The surface this binder covered lay mostly along one long helix of its target, running from a hydrophobic patch, through a stretch of small polar side chains, to a group of glutamates, with neighbouring helices along its edges. The target was the bacterial oligo-beta-mannoside-specific phosphotransferase enzyme IIA component.

Its sequence was: MEGLELTAFQIISSVGTARSCYIEAIQAAKKSDYEEAEKLIKEGDEAFIEGHDAHAGLLQKEASGEGNTVNLLILHAEDQLMSAEAFKTIALEFIDAYKRIEALEKKA

The starting design, a helical minibinder of 67 residues, was: DELDEIREEIEAILEIAEENDVPESILRVAYRRARRGEDLEALRYMKDSVREALEILMLAKAKADAQ

A model of the two together, with the target as the first chain:
Amino acid sequence: MEGLELTAFQIISSVGTARSCYIEAIQAAKKSDYEEAEKLIKEGDEAFIEGHDAHAGLLQKEASGEGNTVNLLILHAEDQLMSAEAFKTIALEFIDAYKRIEALEKKA
Amino acid sequence: DELDEIREEIEAILEIAEENDVPESILRVAYRRARRGEDLEALRYMKDSVREALEILMLAKAKADAQ
């Protein structure tokens, strides 16, 4: 088994792993565990690189004129990459927000 | 325990992928995350992702075998 389907598997599974890390980072920050939240962001970034590298391979084939016809499988995989990037941005904002909330609660 | 159930479900999906020729290097990060994850909703999203990836792979394999 190789080709587009294996590449899509790699992208989708790596993105799912990365998003899971980013979601868990938000939950850690909610509990004021910011060290764990930052660790989870880093872990998510490491997982995201796997999907990004698989996607880069597809772009290299397209640039060389040996590219594949775009289909719904590949389009879905690319949507997942964008989703993981959005989740990271949102997670970082929530971590900052929870830090500020905790600081306000401690002023009492 | 719901966390352990979700972990087992994710690992079962990954084992099927491994049996169907997905390289271990692709699966390694997902296995690590399933074992380390401690948030139920985060693991549920991961399970949905890896299940979808496996279904796509199995459909492609079935099509290739029919040729």
């Amino acid at each position: 088994m190789e080709g587009l389907e294996l590449t899509a598997f790699q992208i989708i599974s790596s993105v799912g792993t990365a998003r899971s890390c980013y979601i868990e980072a938000i939950q850690a920050a909610k509990k004021s565990d910011y060290e764990e939240a930052e660790k989870l962001i880093k872990e998510g970034d490491e997982a995201f690189i796997e999907g990004h590298d698989a996607h880069a391979g597809l772009l290299q084939k397209e640039a060389s004129g040996e590219g594949n016809t775009v289909n719904l499988l590949i389009l879905h995989a690319e949507d997942q990459l964008m989703s993981a990037e959005a989740f990271k941005t949102i997670a970082l904002e929530f971590i900052d927000a929870y830090k500020r909330i905790e600081a306000l609660e401690k002023k009492a | 325990d719901e966390l352990d159930e979700i972990r087992e479900e994710i690992e079962a999906i990954l084992e099927i992928a491994e049996e169907n020729d997905v390289p271990e290097s692709i699966l390694r990060v997902a296995y690590r995350r399933a074992r380390r994850g401690e948030d139920l909703e985060a693991l549920r999203y991961m399970k949905d992702s890896v299940r979808e990836a496996l279904e796509i792979l199995m459909l492609a394999k079935a099509k290739a075998d029919a040729q």

Every structure and every change in binding came from computation, and none was measured at the bench.

The first design carried A53M, and predicted binding fell steeply from the start. In the binder's third helix, A53 had rested against the target's F9 and I12. With methionine there, the binder could no longer be placed reliably. Hydrophobic neighbours would normally suit methionine, so the likely trouble was a lack of room.

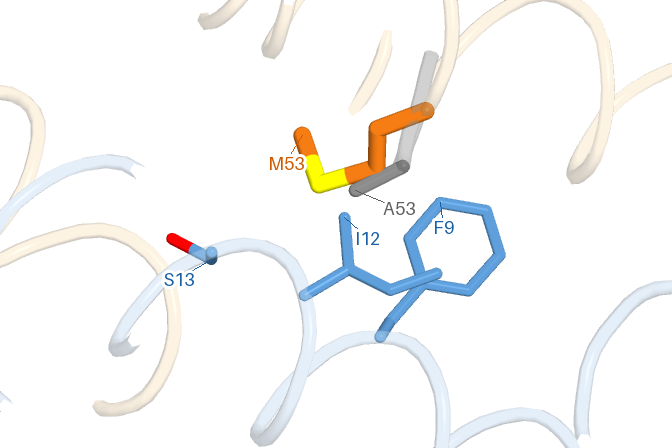
A53M beside target F9, I12 and S13, with the old side chain in gray, the new one in orange and the target's residues in blue. The close-ups each come from a single predicted structure, whose polar contacts are dashed; the text goes by what most predictions agree on, which may be fewer bonds.

Given E52D, one position earlier, the design was expected to bind about as well as the start. Glutamate had lain against the target's H76 and hydrogen-bonded to it, and aspartate did the same. The shorter acid apparently still reached, and the edit was left behind.

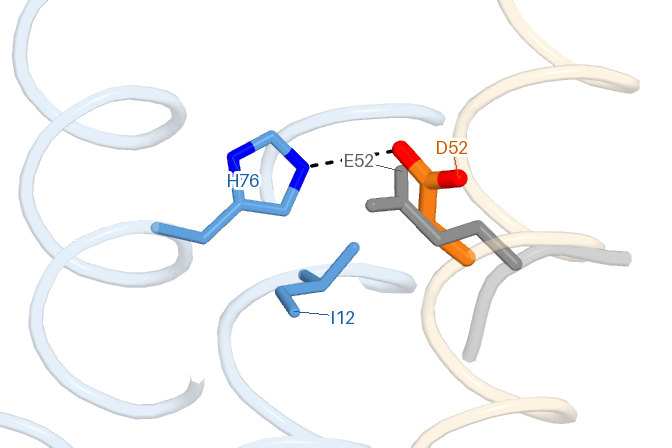
E52D with target I12 and H76.

D39H, in the loop before the binder's third helix, did not appreciably alter modelled binding. Histidine touched the target's E24 and Q27 just as aspartate had. Removing a negative charge beside a glutamate brought no evident gain here, so D39 stayed.

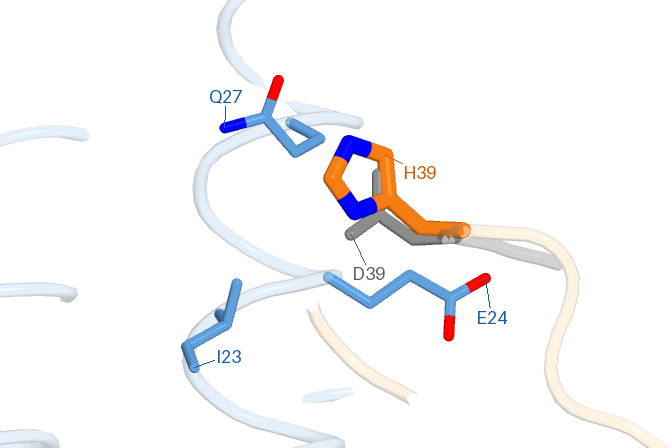
D39H near target I23, E24 and Q27.

After V29M and A42Q together, computed binding dropped below that of the start. V29, in the binder's second helix, had touched target A47. A42, in the third, had nestled among target S20, I23 and E24, its backbone hydrogen-bonded to S20. The variant had no dependable bound structure. Either longer side chain might have crowded the interface, and neither was kept.

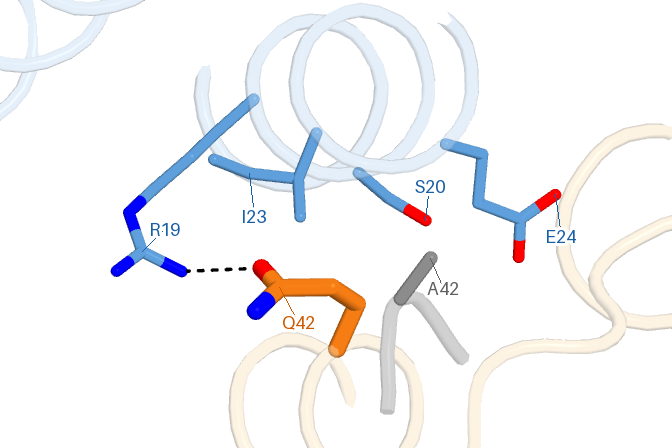
A42Q among target R19, S20, I23 and E24.

With I26D, in the second helix, the design was predicted to roughly equal the start. Isoleucine had covered the target's L6, F9 and Q10, whereas aspartate reached only Q10. Elsewhere, binder P23 left target L6, and binder R33 lost its salt bridge to target E43. The contacts did not explain why these losses cost so little. Isoleucine was retained.

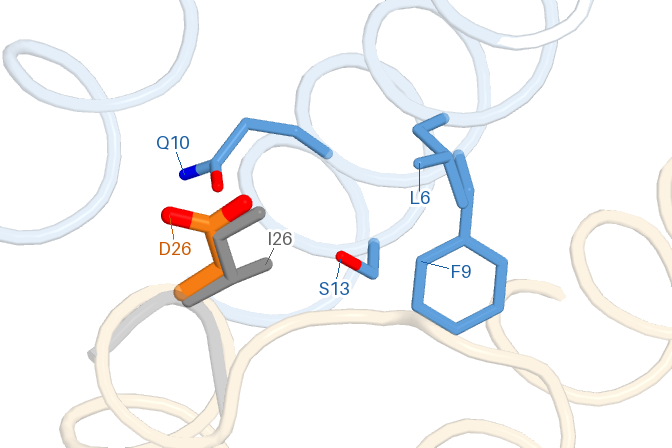
I26D facing target L6, F9, Q10 and S13.

Pairing R33M with A42S sharply reduced predicted binding. From the binder's second helix, R33 had stretched over target T17 and C21 and formed salt bridges with E24 and E43. Methionine could offer no such charge, while serine added a hydroxyl to the close quarters around binder position 42. No reliable complex emerged, the blame could not be divided, and the start remained the best design so far.

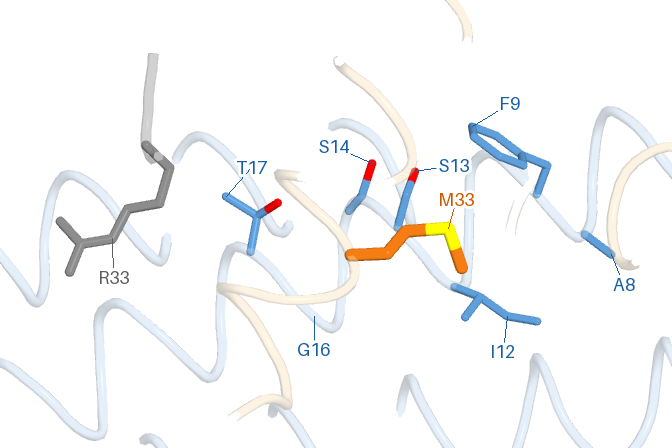
R33M, with the variant laid onto the earlier design's pose, and target residues including F9, I12, S13 and T17.

Following the loop edit E38S, modelled binding moved neither up nor down to speak of. Serine kept the backbone hydrogen bond to the target's E24 and also bonded to it through its side chain, while binder R33 again let go of target E43. The added hydrogen bond brought no net benefit, and the edit was dropped.

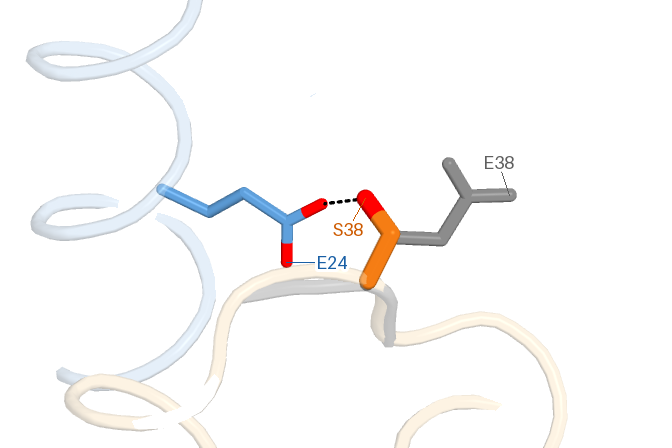
E38S next to target E24.

Given E38K at the same position, the design was expected to surpass the start in binding. Its only steady contact was still the backbone hydrogen bond to target E24. A plausible reason was longer-range electrostatics: beside this acidic patch, merely removing the negative charge with serine had not been enough, but lysine reversed it. E38K was carried forward.

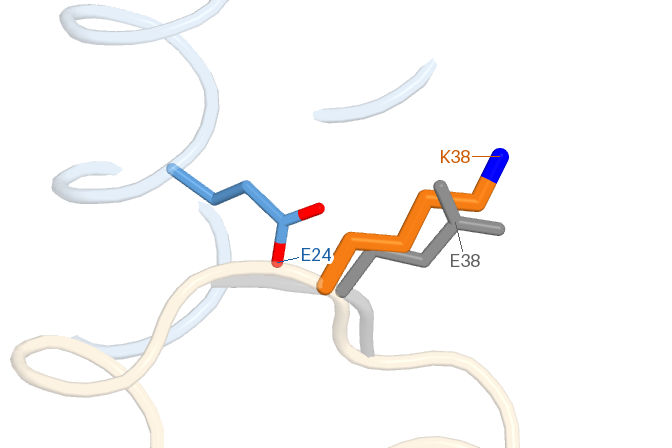
E38K next to target E24.

On that background, R36H with Y45L left computed binding essentially unchanged. R36, in the binder's second helix, had only grazed target E43, and histidine found no lasting partner. In the third helix, leucine leaned on target I23 as tyrosine had, suggesting that this contact did not require a ring. Neither edit was adopted.

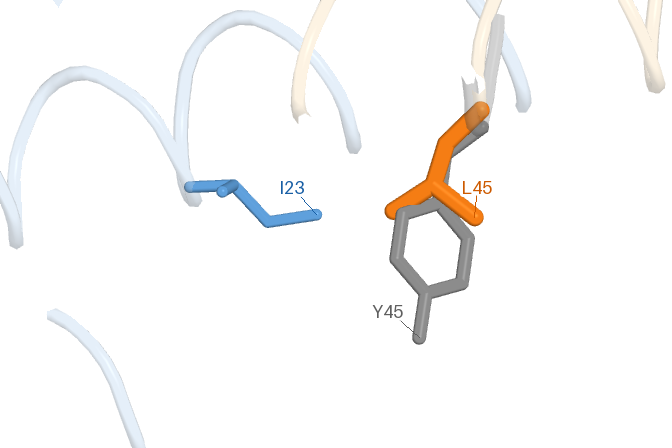
Y45L alongside target I23.

After A30H, predicted binding rose far above that of the best design so far. Alanine, in the second helix, had scarcely reached the target's T17. Histidine lay against target S13 and hydrogen-bonded to both S13 and T17. Binder A53 also gained contact with target S13, and the backbone of binder D39 bonded to target E24. The ring seemed to fill a gap while giving the target's hydroxyl groups polar partners. This edit was kept.

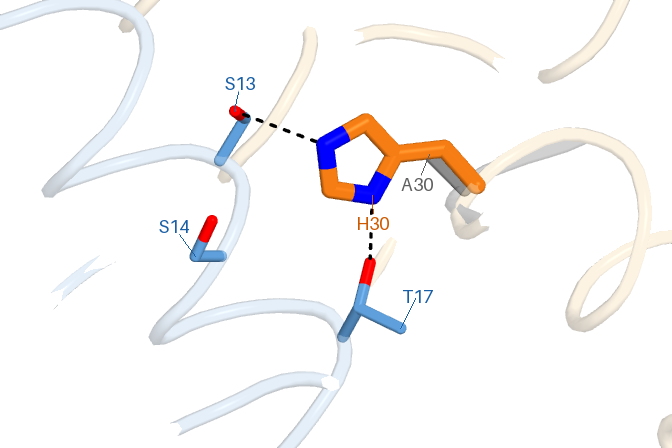
A30H with target S13, S14 and T17.

With E15R and V29I added, the design was expected to bind better still. Position 15, in the binder's first helix, had no persistent contact with the target before or after. Isoleucine at 29 held on to target A47 and extended to E46. The extra packing may have helped, as may a more positive charge facing an acidic protein, but neither edit was tried alone. Both went forward.

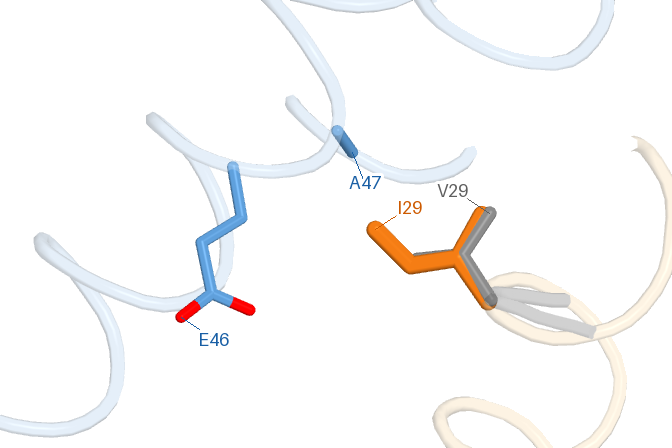
V29I beside target E46 and A47.

H30Q together with R33M greatly weakened modelled binding. Glutamine hydrogen-bonded to target S14, giving up histidine's bonds to S13 and T17. Methionine still covered target T17 and C21, but lacked arginine's salt bridge to E24 and the hydrogen bonds it had by then formed with S20. The loss of this polar network probably mattered, though each edit's share was unknown. Both were discarded.

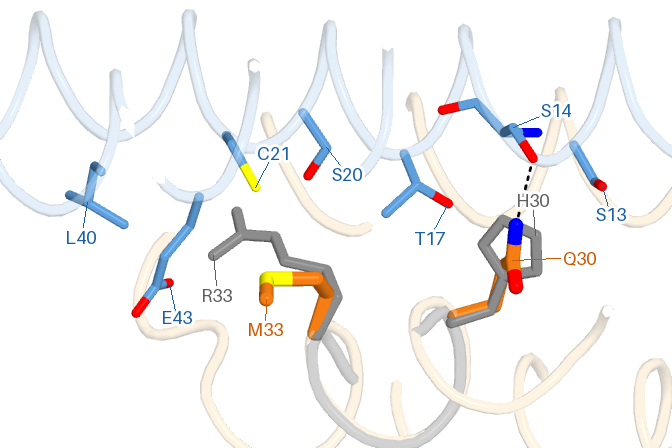
H30Q and R33M with target residues including S13, S14, T17, S20, C21 and E43.

After R33Y alone, computed binding moved downward from the best design so far. Tyrosine preserved much of arginine's role, lying over target T17, S20 and C21 and bonding to the backbone of S20. However, the salt bridge to target E24 became a hydrogen bond from a neutral group, and the bond to the S20 side chain disappeared. This suggested that arginine's charged tip mattered beyond packing, and R33 stayed.

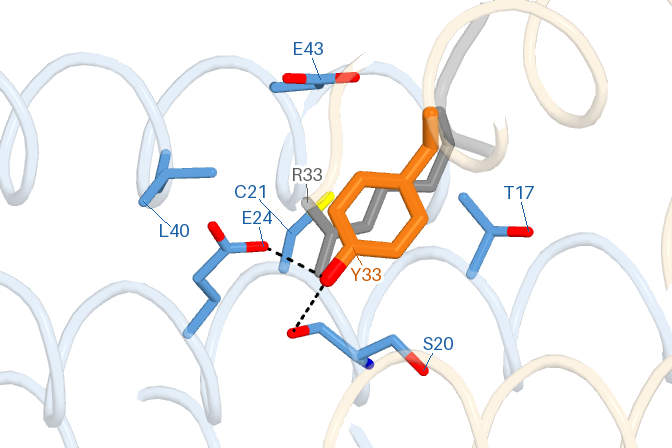
R33Y amid target T17, S20, C21, E24, L40 and E43.

Given I29A and D39E, the design was expected to fall short of the best design so far in binding. Alanine lost touch with target E46 and A47, while the longer acid in the loop gained a salt bridge to target K31. Binder R32 lost its salt bridge to target E46, and binder R33 traded its hydrogen bonds with target S20 for a bridge to E43. Losses along the second helix may have outweighed the gains. The pair was set aside.

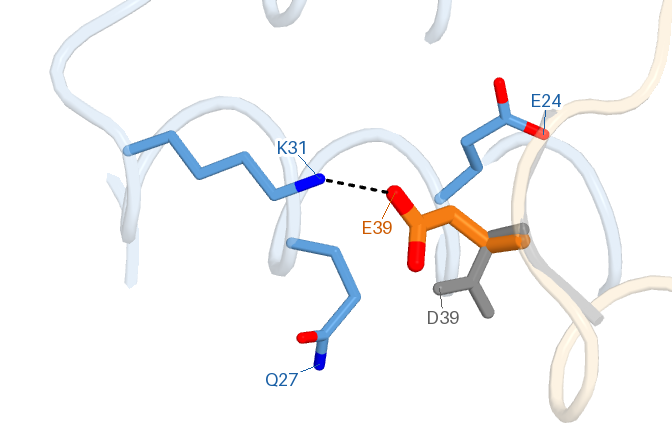
D39E near target E24, Q27 and K31.

A42V by itself reduced predicted binding. Valine sat among the same target residues, S20, I23 and E24, but the backbone hydrogen bond to S20 was gone. Target R19 switched its hydrogen bond from binder S49 to Y45, and binder V50 came away from target S13. The branched side chain probably wedged the helices apart a little, so alanine remained.

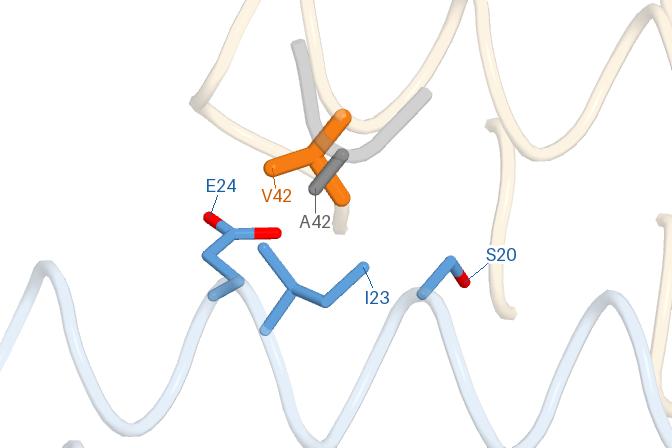
A42V against target S20, I23 and E24.

With A53L, modelled binding sank far below that of the best design so far. Alanine had fitted against target F9, I12 and S13, and leucine left no trustworthy bound arrangement. As with methionine earlier, the space appeared too tight for a large side chain, however hydrophobic. The edit was rejected.

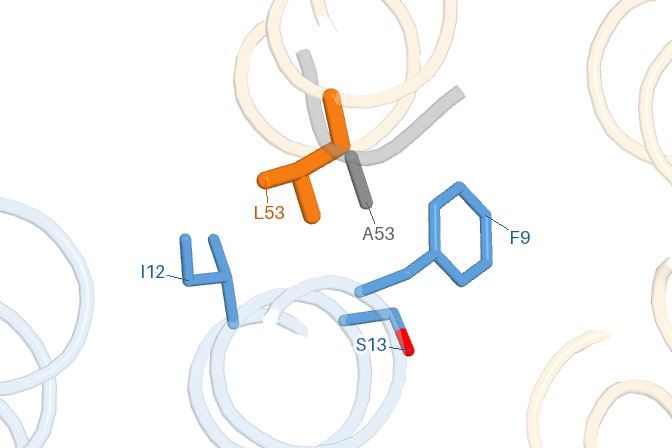
A53L beside target F9, I12 and S13.

Given R33V and G37R, the design was expected to bind less well than the best design so far. Valine touched target T17, C21 and E43 but made none of arginine's polar bonds. In the binder's loop, glycine had only brushed target E24, whereas the new arginine lay over S20 and C21 and formed salt bridges with E24 and E43. Meanwhile, binder I26 slipped off target F9. An arginine supplied from the loop apparently could not replace the original, although losing a flexible glycine might also have hurt. Neither edit was kept.

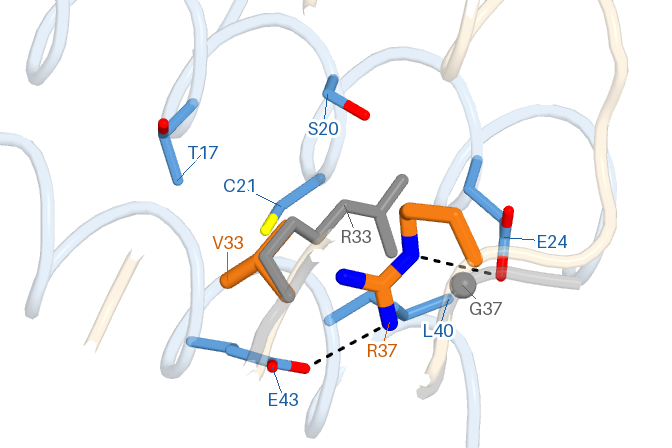
R33V and G37R with target T17, S20, C21, E24, L40 and E43.

The best design overall therefore combined E15R, V29I, A30H and E38K. It was predicted to bind far better than the start, with a confidently modelled interface.

Its sequence was: DELDEIREEIEAILRIAEENDVPESILRIHYRRARRGKDLEALRYMKDSVREALEILMLAKAKADAQ

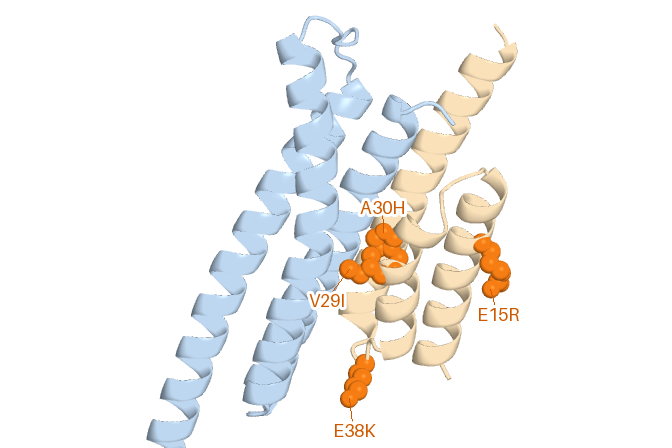
The whole final complex, with the target in pale blue, the binder in pale orange and the side chains changed by E15R, V29I, A30H and E38K as orange spheres.

So what did this target want from a binder? In the polar middle of the site, the predictions favored histidine at binder position 30, bonding to target S13 and T17, and arginine at 33, engaging target S20 and E24. Near the glutamates they favored lysine at binder position 38. Isoleucine at 29, against target E46 and A47, was favored too, though only tested together with arginine at 15. Hydrophobic binder residues, including V22, I26, L27 and L57, covered the target's F9, although position 26 tolerated aspartate.

Where the binder's third helix ran close to the target, the predictions favored alanine at 42 and especially at 53. The things to avoid were extra bulk at those positions, giving up the arginine at 33, and assuming that an added hydrogen bond or salt bridge would by itself improve predicted binding.